Reshaping a minibinder against isoquinoline 1-oxidoreductase subunit alpha

The starting design is a helical minibinder of 73 residues that lays its first and third helices against isoquinoline 1-oxidoreductase subunit alpha from an unclassified Pseudovibrio. None of these binders has been made or assayed, so every structure and every effect on binding is a prediction.

The target sequence, possibly a single domain of the protein: MIRFQLNGNSVTTGVNEDAPLLYVLRNDFSLNGPKFGCGASACGACTVLVNGQAVRSCITPVSLVADTEVVSLEDQTPDSVLSVLQQAFLVEQAAQCGYCSNGMILTATELLSNNPAASDAEIREGMDGILCRCGAQARVLKAIKRAQVQI

The starting binder: NELLEIFIKMQKAYIKMLNSDDKKDLEKLKIYLELAKIFVKLAKDDKKEIEILKKKIKEYEEAYEEKEKELNQ

Computed backbone of the complex, before any changes:
């Protein structure tokens, strides 16, 4: 039995300890924010936060998150950095591609939590591991900067 | 949890290597692989999680070697 906090709730799973965290989140807990993308960590669609750090859940064994706090896009904590970013992405219409927006929002949550005053260059560098095929990169930067002012 | 921290550092270095043509990013992954191997050697009490970490170390070493060959061509 693997026990962890998921979006503020204590959960357990009895799956294989090697099972990808992404599989557990989608199938055992019916979360749709973390997505199957490449399956090899190249695209970032599967990103979640583990103890506040951005993690590619498709290549993370579920046993490694035991006794941690896992946060997905579905987290509803009011007035969190994540909630501010979700709203900023909606306002700036930066969520045009469903595959990249999950990775972008959660990676930006880690970024702004660690560096609230990140420069444009630091934002771009922090986001370079998320593959975006929809061409929304300018809107994503605007959304992150909107959220930065509101934190 | 030292095991989780080592794993996250390896994963982040692995992702950086995948998105880079800079040999410094390969070297960063190599450093974390060597640190993870030391942790595995010193571990005494958590056999299942250590076997999982060993598997990931092997996977990332193979990816490192493939990337190194690619950049040296």
């Amino acid at each position: 039995m693997i026990r962890f906090q998921l979006n503020g709730n204590s959960v357990t799973t009895g799956v294989n300890e090697d099972a990808p965290l992404l599989y557990v989140l989608r199938n055992d807990f019916s979360l749709n924010g973390p997505k199957f993308g490449c399956g090899a960590s190249a695209c970032g669609a599967c990103t979640v936060l583990v103890n506040g750090q951005a993690v590619r859940s498709c290549i993370t064994p579920v046993s490694l998150v035991a006794d941690t706090e896992v946060v997905s896009l579905e987290d509803q904590t009011p007035d969190s950095v994540l909630s501010v970013l979700q709203q900023a992405f909606l306002v700036e219409q930066a969520a045009q591609c469903g595959y990249c927006s999950n990775g972008m929002i959660l990676t930006a949550t880690e970024l702004l939590s660690n560096n609230p005053a990140a420069s444009d260059a630091e934002i771009r560098e922090g986001m370079d591991g998320i593959l975006c095929r929809c061409g929304a990169q300018a809107r994503v930067l605007k959304a992150i900067k909107r959220a930065q002012v509101q934190i | 949890n030292e095991l989780l921290e080592i794993f996250i550092k390896m994963q982040k270095a692995y992702i950086k290597m995948l998105n880079s043509d800079d040999k410094k990013d390969l070297e960063k992954l190599k450093i974390y692989l060597e640190l993870a191997k030391i942790f595995v050697k010193l571990a005494k009490d958590d056999k299942k999680e250590i076997e999982i970490l060993k598997k990931k170390i092997k996977e990332y070493e193979e990816a490192y070697e493939e990337k190194e060959k690619e950049l040296n061509q």

Along helix 1, binder Leu3, Leu4, Phe7 and Ile8 cover a largely nonpolar patch that includes target Val50, Val55, Pro61 and Leu64. Binder Gln11 hydrogen bonds to the target mid-helix, and Lys12 and Lys16 form salt bridges with target Glu110 and Asp128. Helix 3 meets the target loops bearing Glu17, Asp18, Ile59 and Pro61. Each round alters the parent sequence, meaning the best design so far, and is judged against it.

Round 1 makes Y14W, replacing a helix 1 tyrosine that rests against target Ile59. The substitution is computed to be strongly unfavorable. The variant cannot be placed reliably on the target, so its contacts are unknown, but the larger indole may not fit where the phenol does.

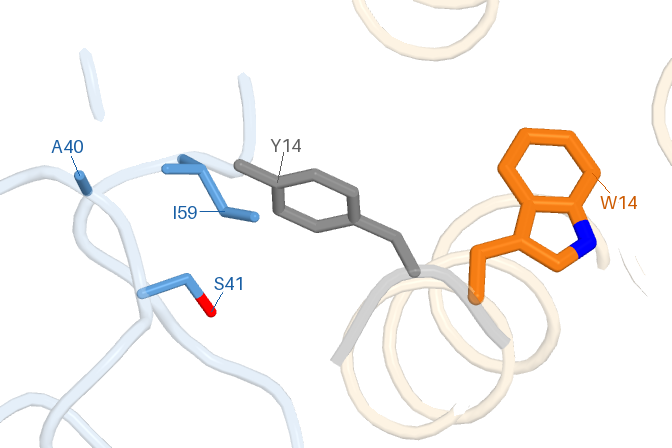
Y14W overlaid on the parent's pose near target Ala40, Ser41 and Ile59, with the old side chain gray, the new one orange and target residues blue. Each close-up shows one of several predicted models, with close polar atoms joined by dashes; some don't hold up in repeat predictions, and the text doesn't count them.

Round 2 tries F7Y/I15E. Binder Phe7 touches target Thr60, Pro61 and Leu64, while Ile15 lies against target Arg56. The pair is computed to be unfavorable and yields no trustworthy binding geometry. Glutamate beside arginine sounds attractive, but may sacrifice nonpolar contact with the arginine's hydrocarbon stem. This round cannot assign blame to either substitution.

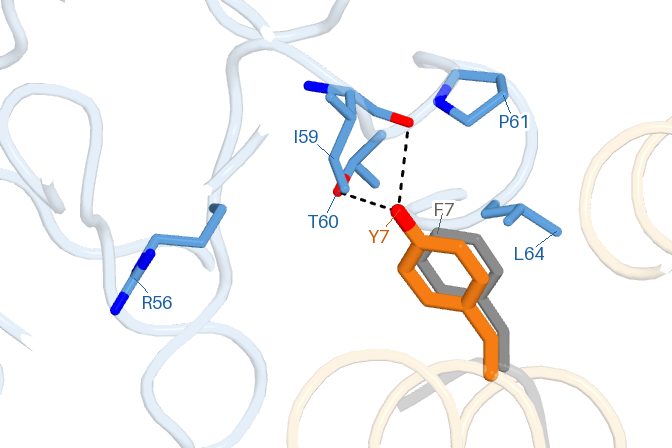
F7Y with target Arg56, Ile59, Thr60, Pro61 and Leu64.

In round 3, the substitutions are Q11Y/Y14I. Binder Gln11 hydrogen bonds to target Thr60 and the Arg56 backbone while contacting Val55, Arg56 and Ile59; binder Tyr14 also touches that isoleucine. The computed effect is strongly unfavorable, with the binder's placement left uncertain. A rigid tyrosine probably cannot reproduce the glutamine's hydrogen bonds, although losing the ring at position 14 could also matter.

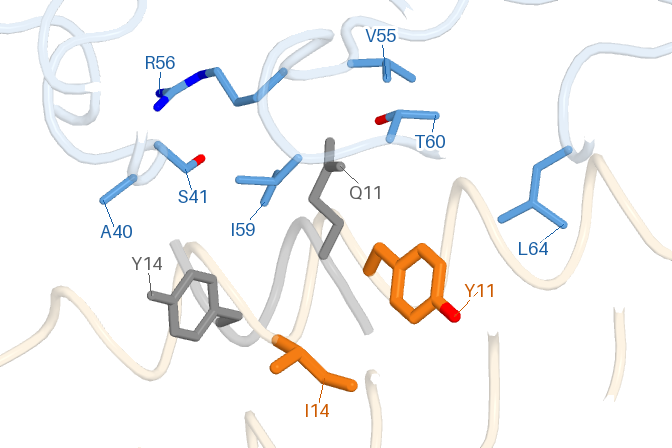
Q11Y/Y14I overlaid on the parent's pose near target Val55, Arg56, Ile59 and Thr60.

Round 4 introduces K12M at the binder lysine that pairs with target Glu110. This is computed to be unfavorable, and no dependable pose emerges. Methionine is long and flexible like lysine but uncharged, making the loss of the salt bridge a likely cause.

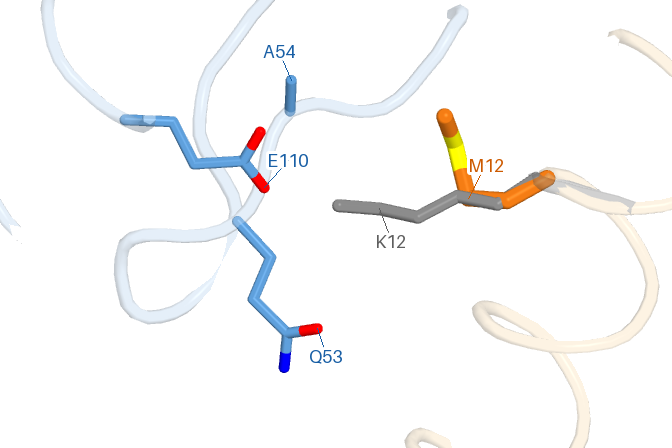
K12M with target Gln53, Ala54 and Glu110.

Round 5 changes both contacting helices through L18F/I52N. Binder Leu18 only grazes target Ala40, whereas Ile52 sits against target Glu17 and Pro61. Together they are computed to be unfavorable, leaving the complex poorly defined. Polar asparagine may be a poor partner for the proline ring, but its effect cannot be separated from the phenylalanine's.

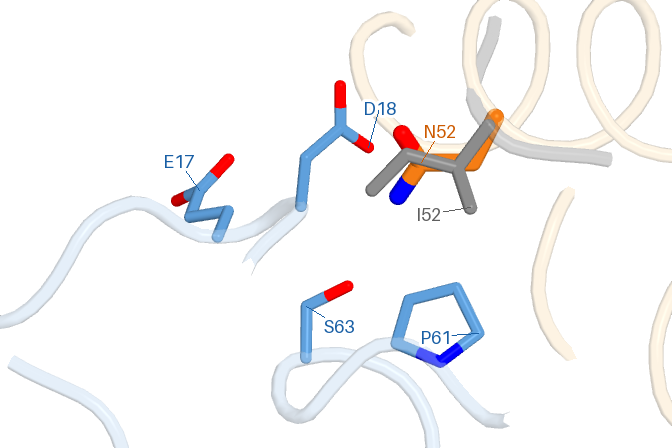
I52N overlaid on the parent's pose near target Glu17, Asp18, Pro61 and Ser63.

Round 6 makes K55R on helix 3, where the lysine forms a salt bridge with target Asp18. The exchange is computed to be favorable and enters the parent sequence. Binder Arg55 keeps the same partner. Its flat guanidinium group can meet a carboxylate with paired hydrogen bonds, which may improve the existing interaction.

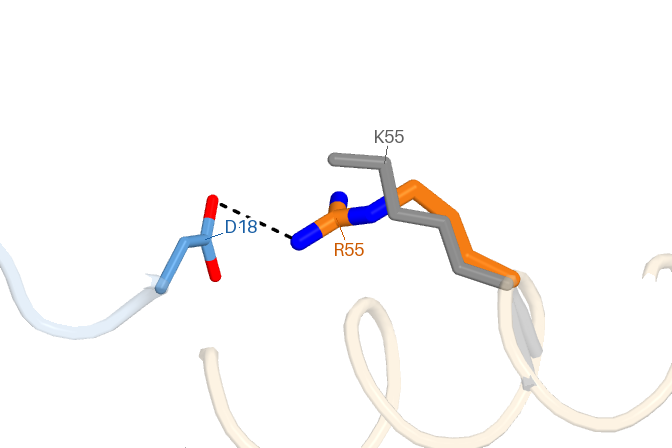
K55R with target Asp18.

Round 7 reverses a charge with E49R, at a helix 3 glutamate that leans on target Leu64. Computed to be favorable, it is carried forward. The arginine only brushes target Ser63, Leu64 and Ala66, which hardly explains the gain. A positive charge may simply suit a surface bearing target Glu17, Asp18 and Asp67.

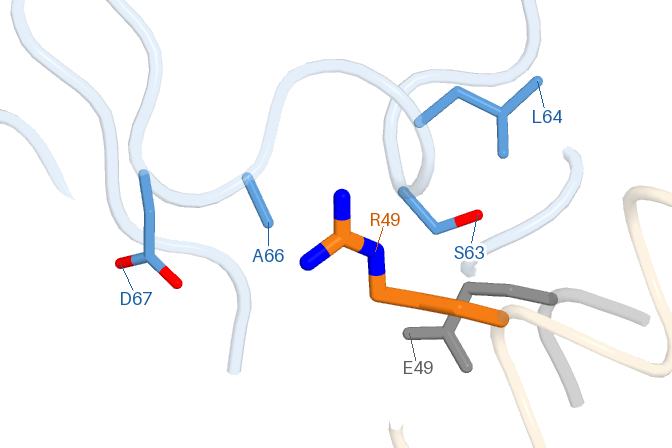
E49R with target Ser63, Leu64, Ala66 and Asp67.

Round 8 combines F7Y/N19R. Binder Phe7 contacts target Thr60, Pro61 and Leu64, and binder Asn19 has no consistent partner. The combination is computed to be neutral, so the parent sequence stands. Tyr7 hydrogen bonds to the target's Ile59 backbone and retains Thr60 and Leu64, but not Pro61. Binder Arg19 bonds to the backbones of target Ala42 and Asp128 and touches Gly129, while binder Tyr60 gains contact with target Ile59. The new hydrogen bonds may only repay the cost of stripping water from polar groups.

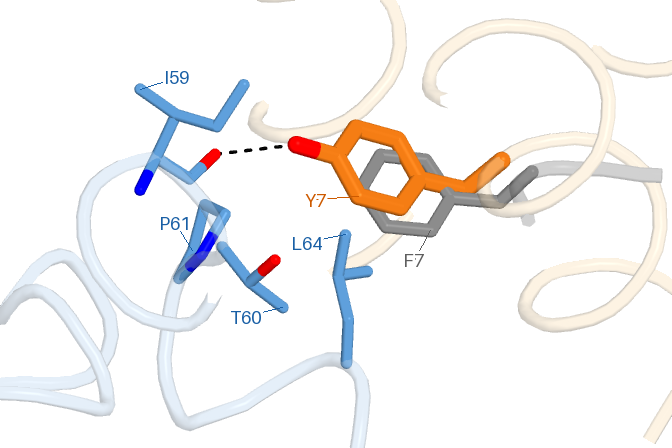
F7Y with target Ile59, Thr60, Pro61 and Leu64.

Round 9 applies E5D/Q11R. Binder Glu5 hydrogen bonds to target Gln53, and Gln11 to target Thr60 and the Arg56 backbone. This variant is computed to be strongly unfavorable, and its position on the target is unresolved. Aspartate may fall short of its partner, and arginine may be too long for the glutamine's site; either could contribute.

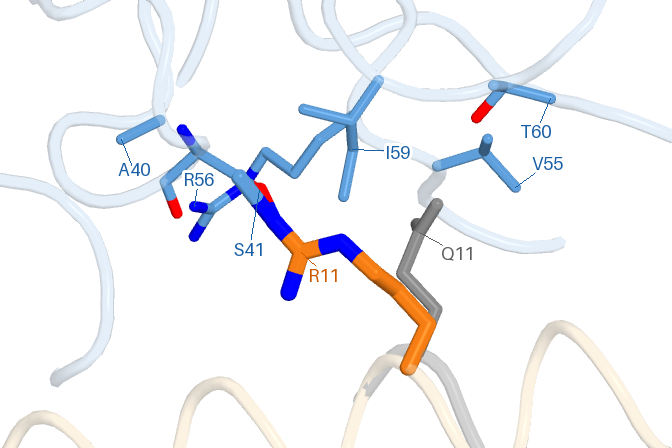
Q11R near target Val55, Arg56, Ile59 and Thr60.

Round 10 changes the same hydrogen-bonding glutamine alone, with Q11M. The computed result is strongly unfavorable, without a credible pose. Methionine is similar in size but lacks the amide, which suggests that this site needs hydrogen bonding as well as filling. That reading also fits the tyrosine and arginine variants.

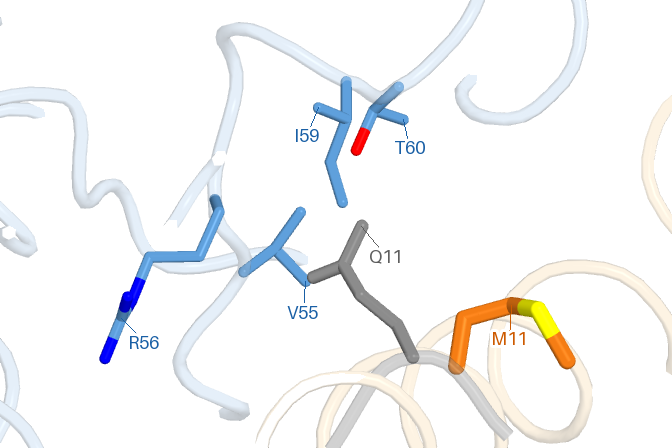
Q11M overlaid on the parent's pose near target Val55, Arg56, Ile59 and Thr60.

Round 11 brings in L4I/D46S. Binder Leu4 touches target Val50 and Thr68, while Asp46, in a binder loop, makes no lasting contact. The pair is computed to be favorable, and both join the parent sequence. Ile4 keeps the leucine's partners and adds target Leu64; binder Ile8 now reaches target Val50, and binder Arg49 settles against target Ser63. Closer nonpolar packing is a plausible reason, though Ser46, still without a steady partner, could help through charge or loop shape.

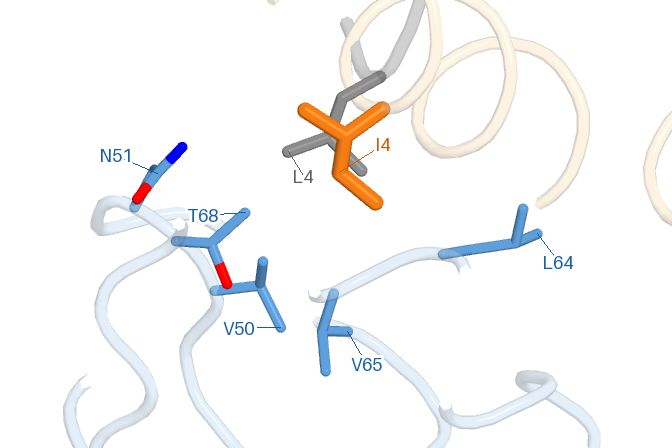
L4I with target Val50, Asn51, Leu64, Val65 and Thr68.

Round 12 tests K56M. This helix 3 lysine hydrogen bonds to the backbone of target Ile59 and lies along Pro61. Replacing it is computed to be unfavorable. Methionine preserves the proline contact but loses the hydrogen bond, and binder Arg49 leaves target Ser63. The lysine's charged tip therefore seems to contribute something its stem cannot.

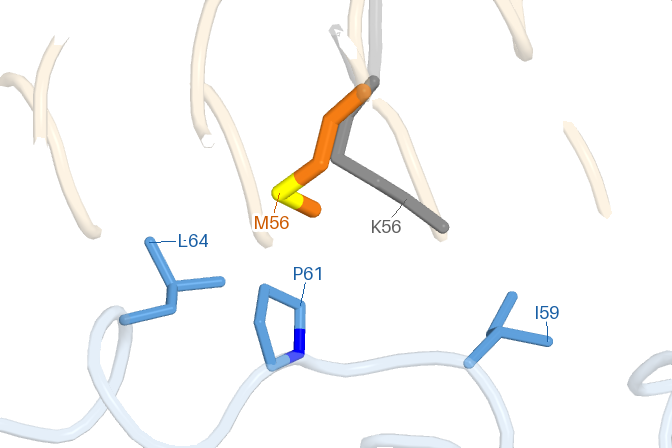
K56M with target Ile59, Pro61 and Leu64.

In round 13, I52V/K56M replaces that lysine along with binder Ile52, which now touches target Glu17, Asp18, Pro61 and Leu64. The outcome is computed to be unfavorable. Val52 keeps only Glu17 and Pro61, and Met56 again lacks the backbone bond. Binder Ile4, Phe7 and Arg49 lose target Leu64, Thr60 and Ser63, respectively. The interface looks looser, but K56M alone could account for the result.

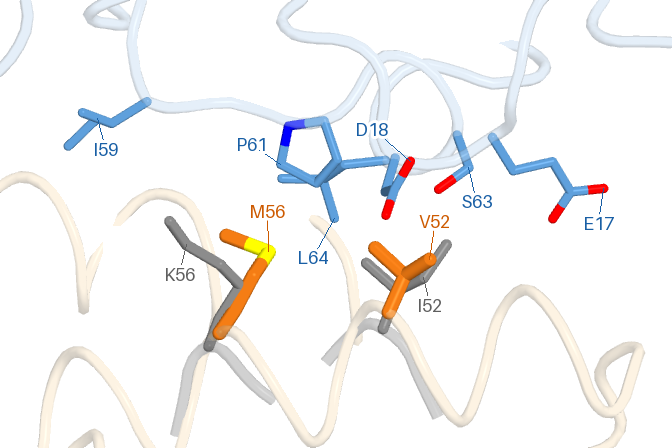
I52V/K56M near target Glu17, Asp18, Ile59, Pro61 and Leu64.

Round 14 makes K12M/L18F. Binder Lys12 bridges to target Glu110, and Leu18 skims target Ala40 and Ser41. This pairing is computed to be strongly unfavorable. Met12 makes only glancing contact with target Ala54, Val55 and Arg56, Phe18 meets target Ala42, and binder Arg49 loses target Ser63. The missing salt bridge probably matters, as in round 4; the larger penalty could reflect the phenylalanine or the changed parent sequence.

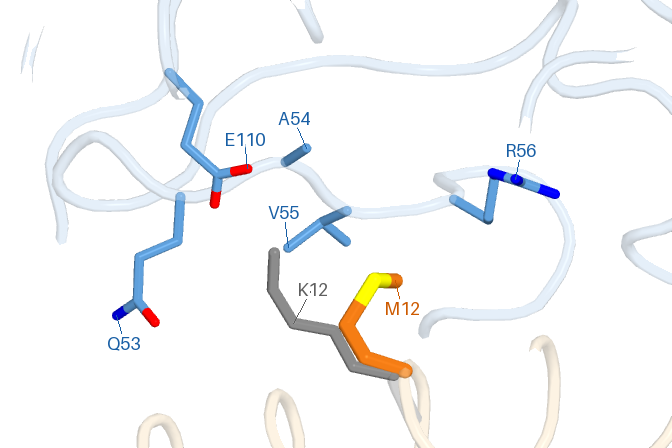
K12M with target Gln53, Ala54, Val55, Arg56 and Glu110.

Round 15 turns to L3I/F7Y. Both binder residues touch target Leu64, and Phe7 also touches target Thr60. The two together are computed to be favorable and pass into the parent sequence. Those contacts persist, and Tyr7 adds a hydrogen bond to the target's Ile59 backbone, although binder Arg49 no longer rests against target Ser63. The hydroxyl may help anchor the ring, but earlier pairs containing F7Y show no gain, so Ile3 or the round 11 substitutions may be important.

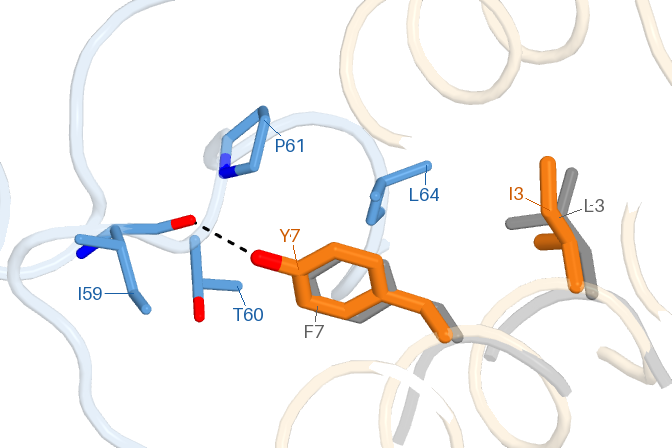
L3I/F7Y with target Ile59, Thr60, Pro61 and Leu64.

Round 16 places K56M in this new parent sequence, where the lysine still contacts target Pro61 and bonds to the Ile59 backbone. Here it is computed to be strongly unfavorable. The binder shifts, leaving Met56 without a stable contact. Binder Ile3 loses target Leu64, Tyr14 loses target Ile59, and Lys12 loses a hydrogen bond to the target's Ala54 backbone. In exchange, binder Tyr7 bonds to target Thr60, Gln11 touches target Val55, and Leu18 touches target Ala42. Lys56 apparently helps hold the pose, a job Tyr7 does not take over.

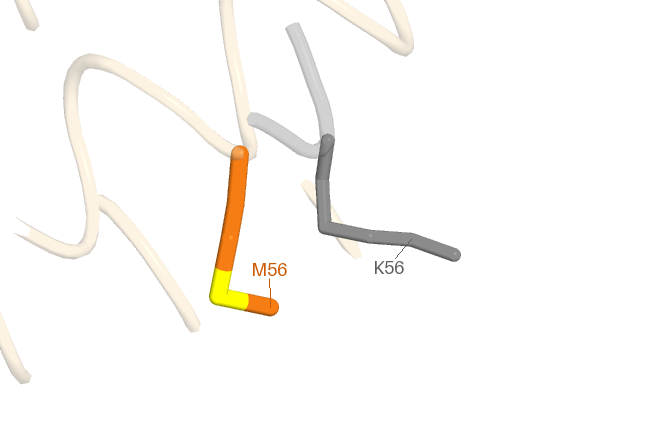
K56M, with the parent binder overlaid on the variant's pose.

Round 17 makes L42E on helix 2, at a leucine with no regular target contact. The change is computed to be neutral and is not kept. Glutamate likewise finds no partner, though binder Arg49 regains target Ser63. The position is probably too remote from the interface to matter much.

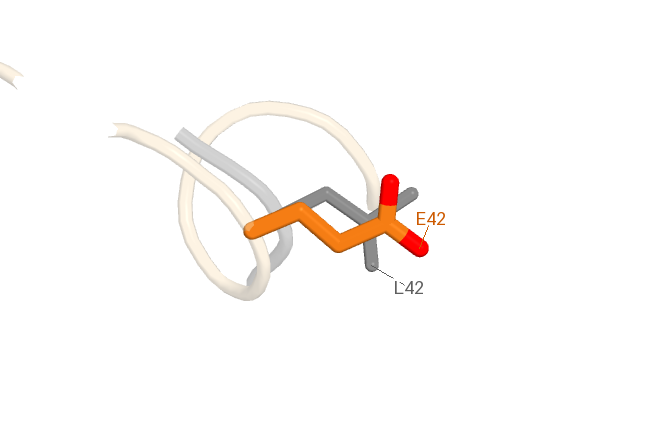
L42E, with no target residue near enough to show.

Round 18 tries N19R alone, at a binder asparagine that does not steadily engage the target. Its computed effect is neutral, and the parent sequence is unchanged. Arg19 hydrogen bonds to the backbone of target Asp128 and touches Gly129. Restraining a flexible side chain at the rim may cost about as much as these contacts return.

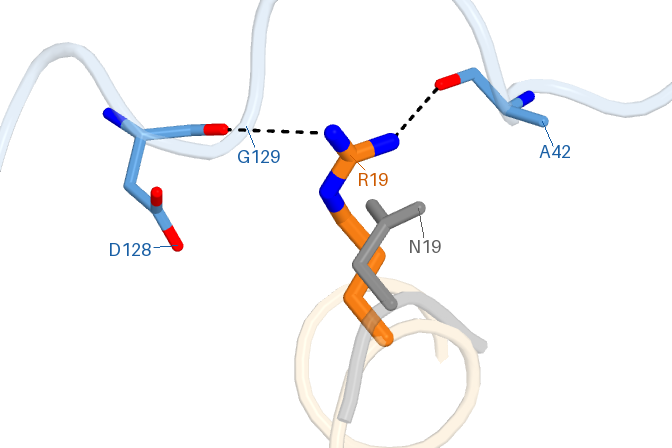
N19R with target Ala42, Asp128 and Gly129.

The best design overall comes from round 15 and carries L3I/L4I/F7Y/D46S/E49R/K55R. It is computed to be much more favorable than the start, with a confidently predicted interface in which binder Arg49 hydrogen bonds to the backbone of target Ser63.

Its sequence: NEIIEIYIKMQKAYIKMLNSDDKKDLEKLKIYLELAKIFVKLAKDSKKRIEILKRKIKEYEEAYEEKEKELNQ

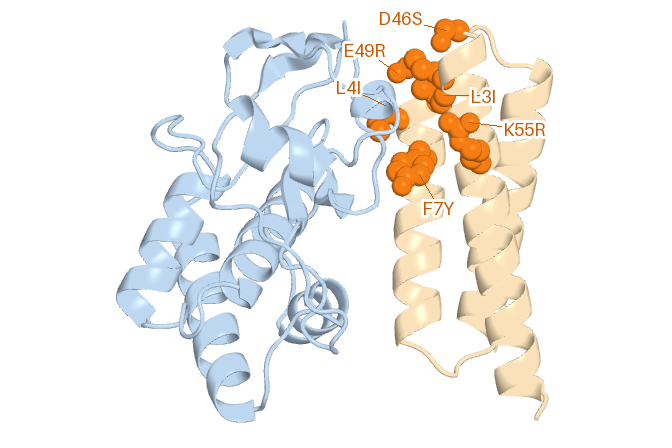
The whole final complex, with the target pale blue, the binder pale orange and side chains that differ from the start as orange spheres.

For this target, the predictions favor nonpolar packing held in place by specific polar anchors. On the binder, these anchors are Gln11, whose amide meets target Thr60 and the Arg56 backbone; Lys56, which reaches the target's Ile59 backbone; and Lys12, which pairs with target Glu110. Binder isoleucines at 3, 4, 8 and 52 cover the surface around target Val50, Val55, Pro61 and Leu64, with tyrosines at 7 and 14 beside target Ile59. The choices at 3, 4 and 7 are supported only in combinations, and position 8 is never varied. On helix 3, the predictions prefer arginine at 55, facing target Asp18, and at 49.

They disfavor replacing any anchor with methionine, even though its size is similar, and enlarging binder Tyr14 to tryptophan. Variants with polar residues in place of binder Ile15 or Ile52 also fare worse, though neither change is isolated. Extra contacts from binder position 19 and a charge at 42 bring no predicted gain in binding.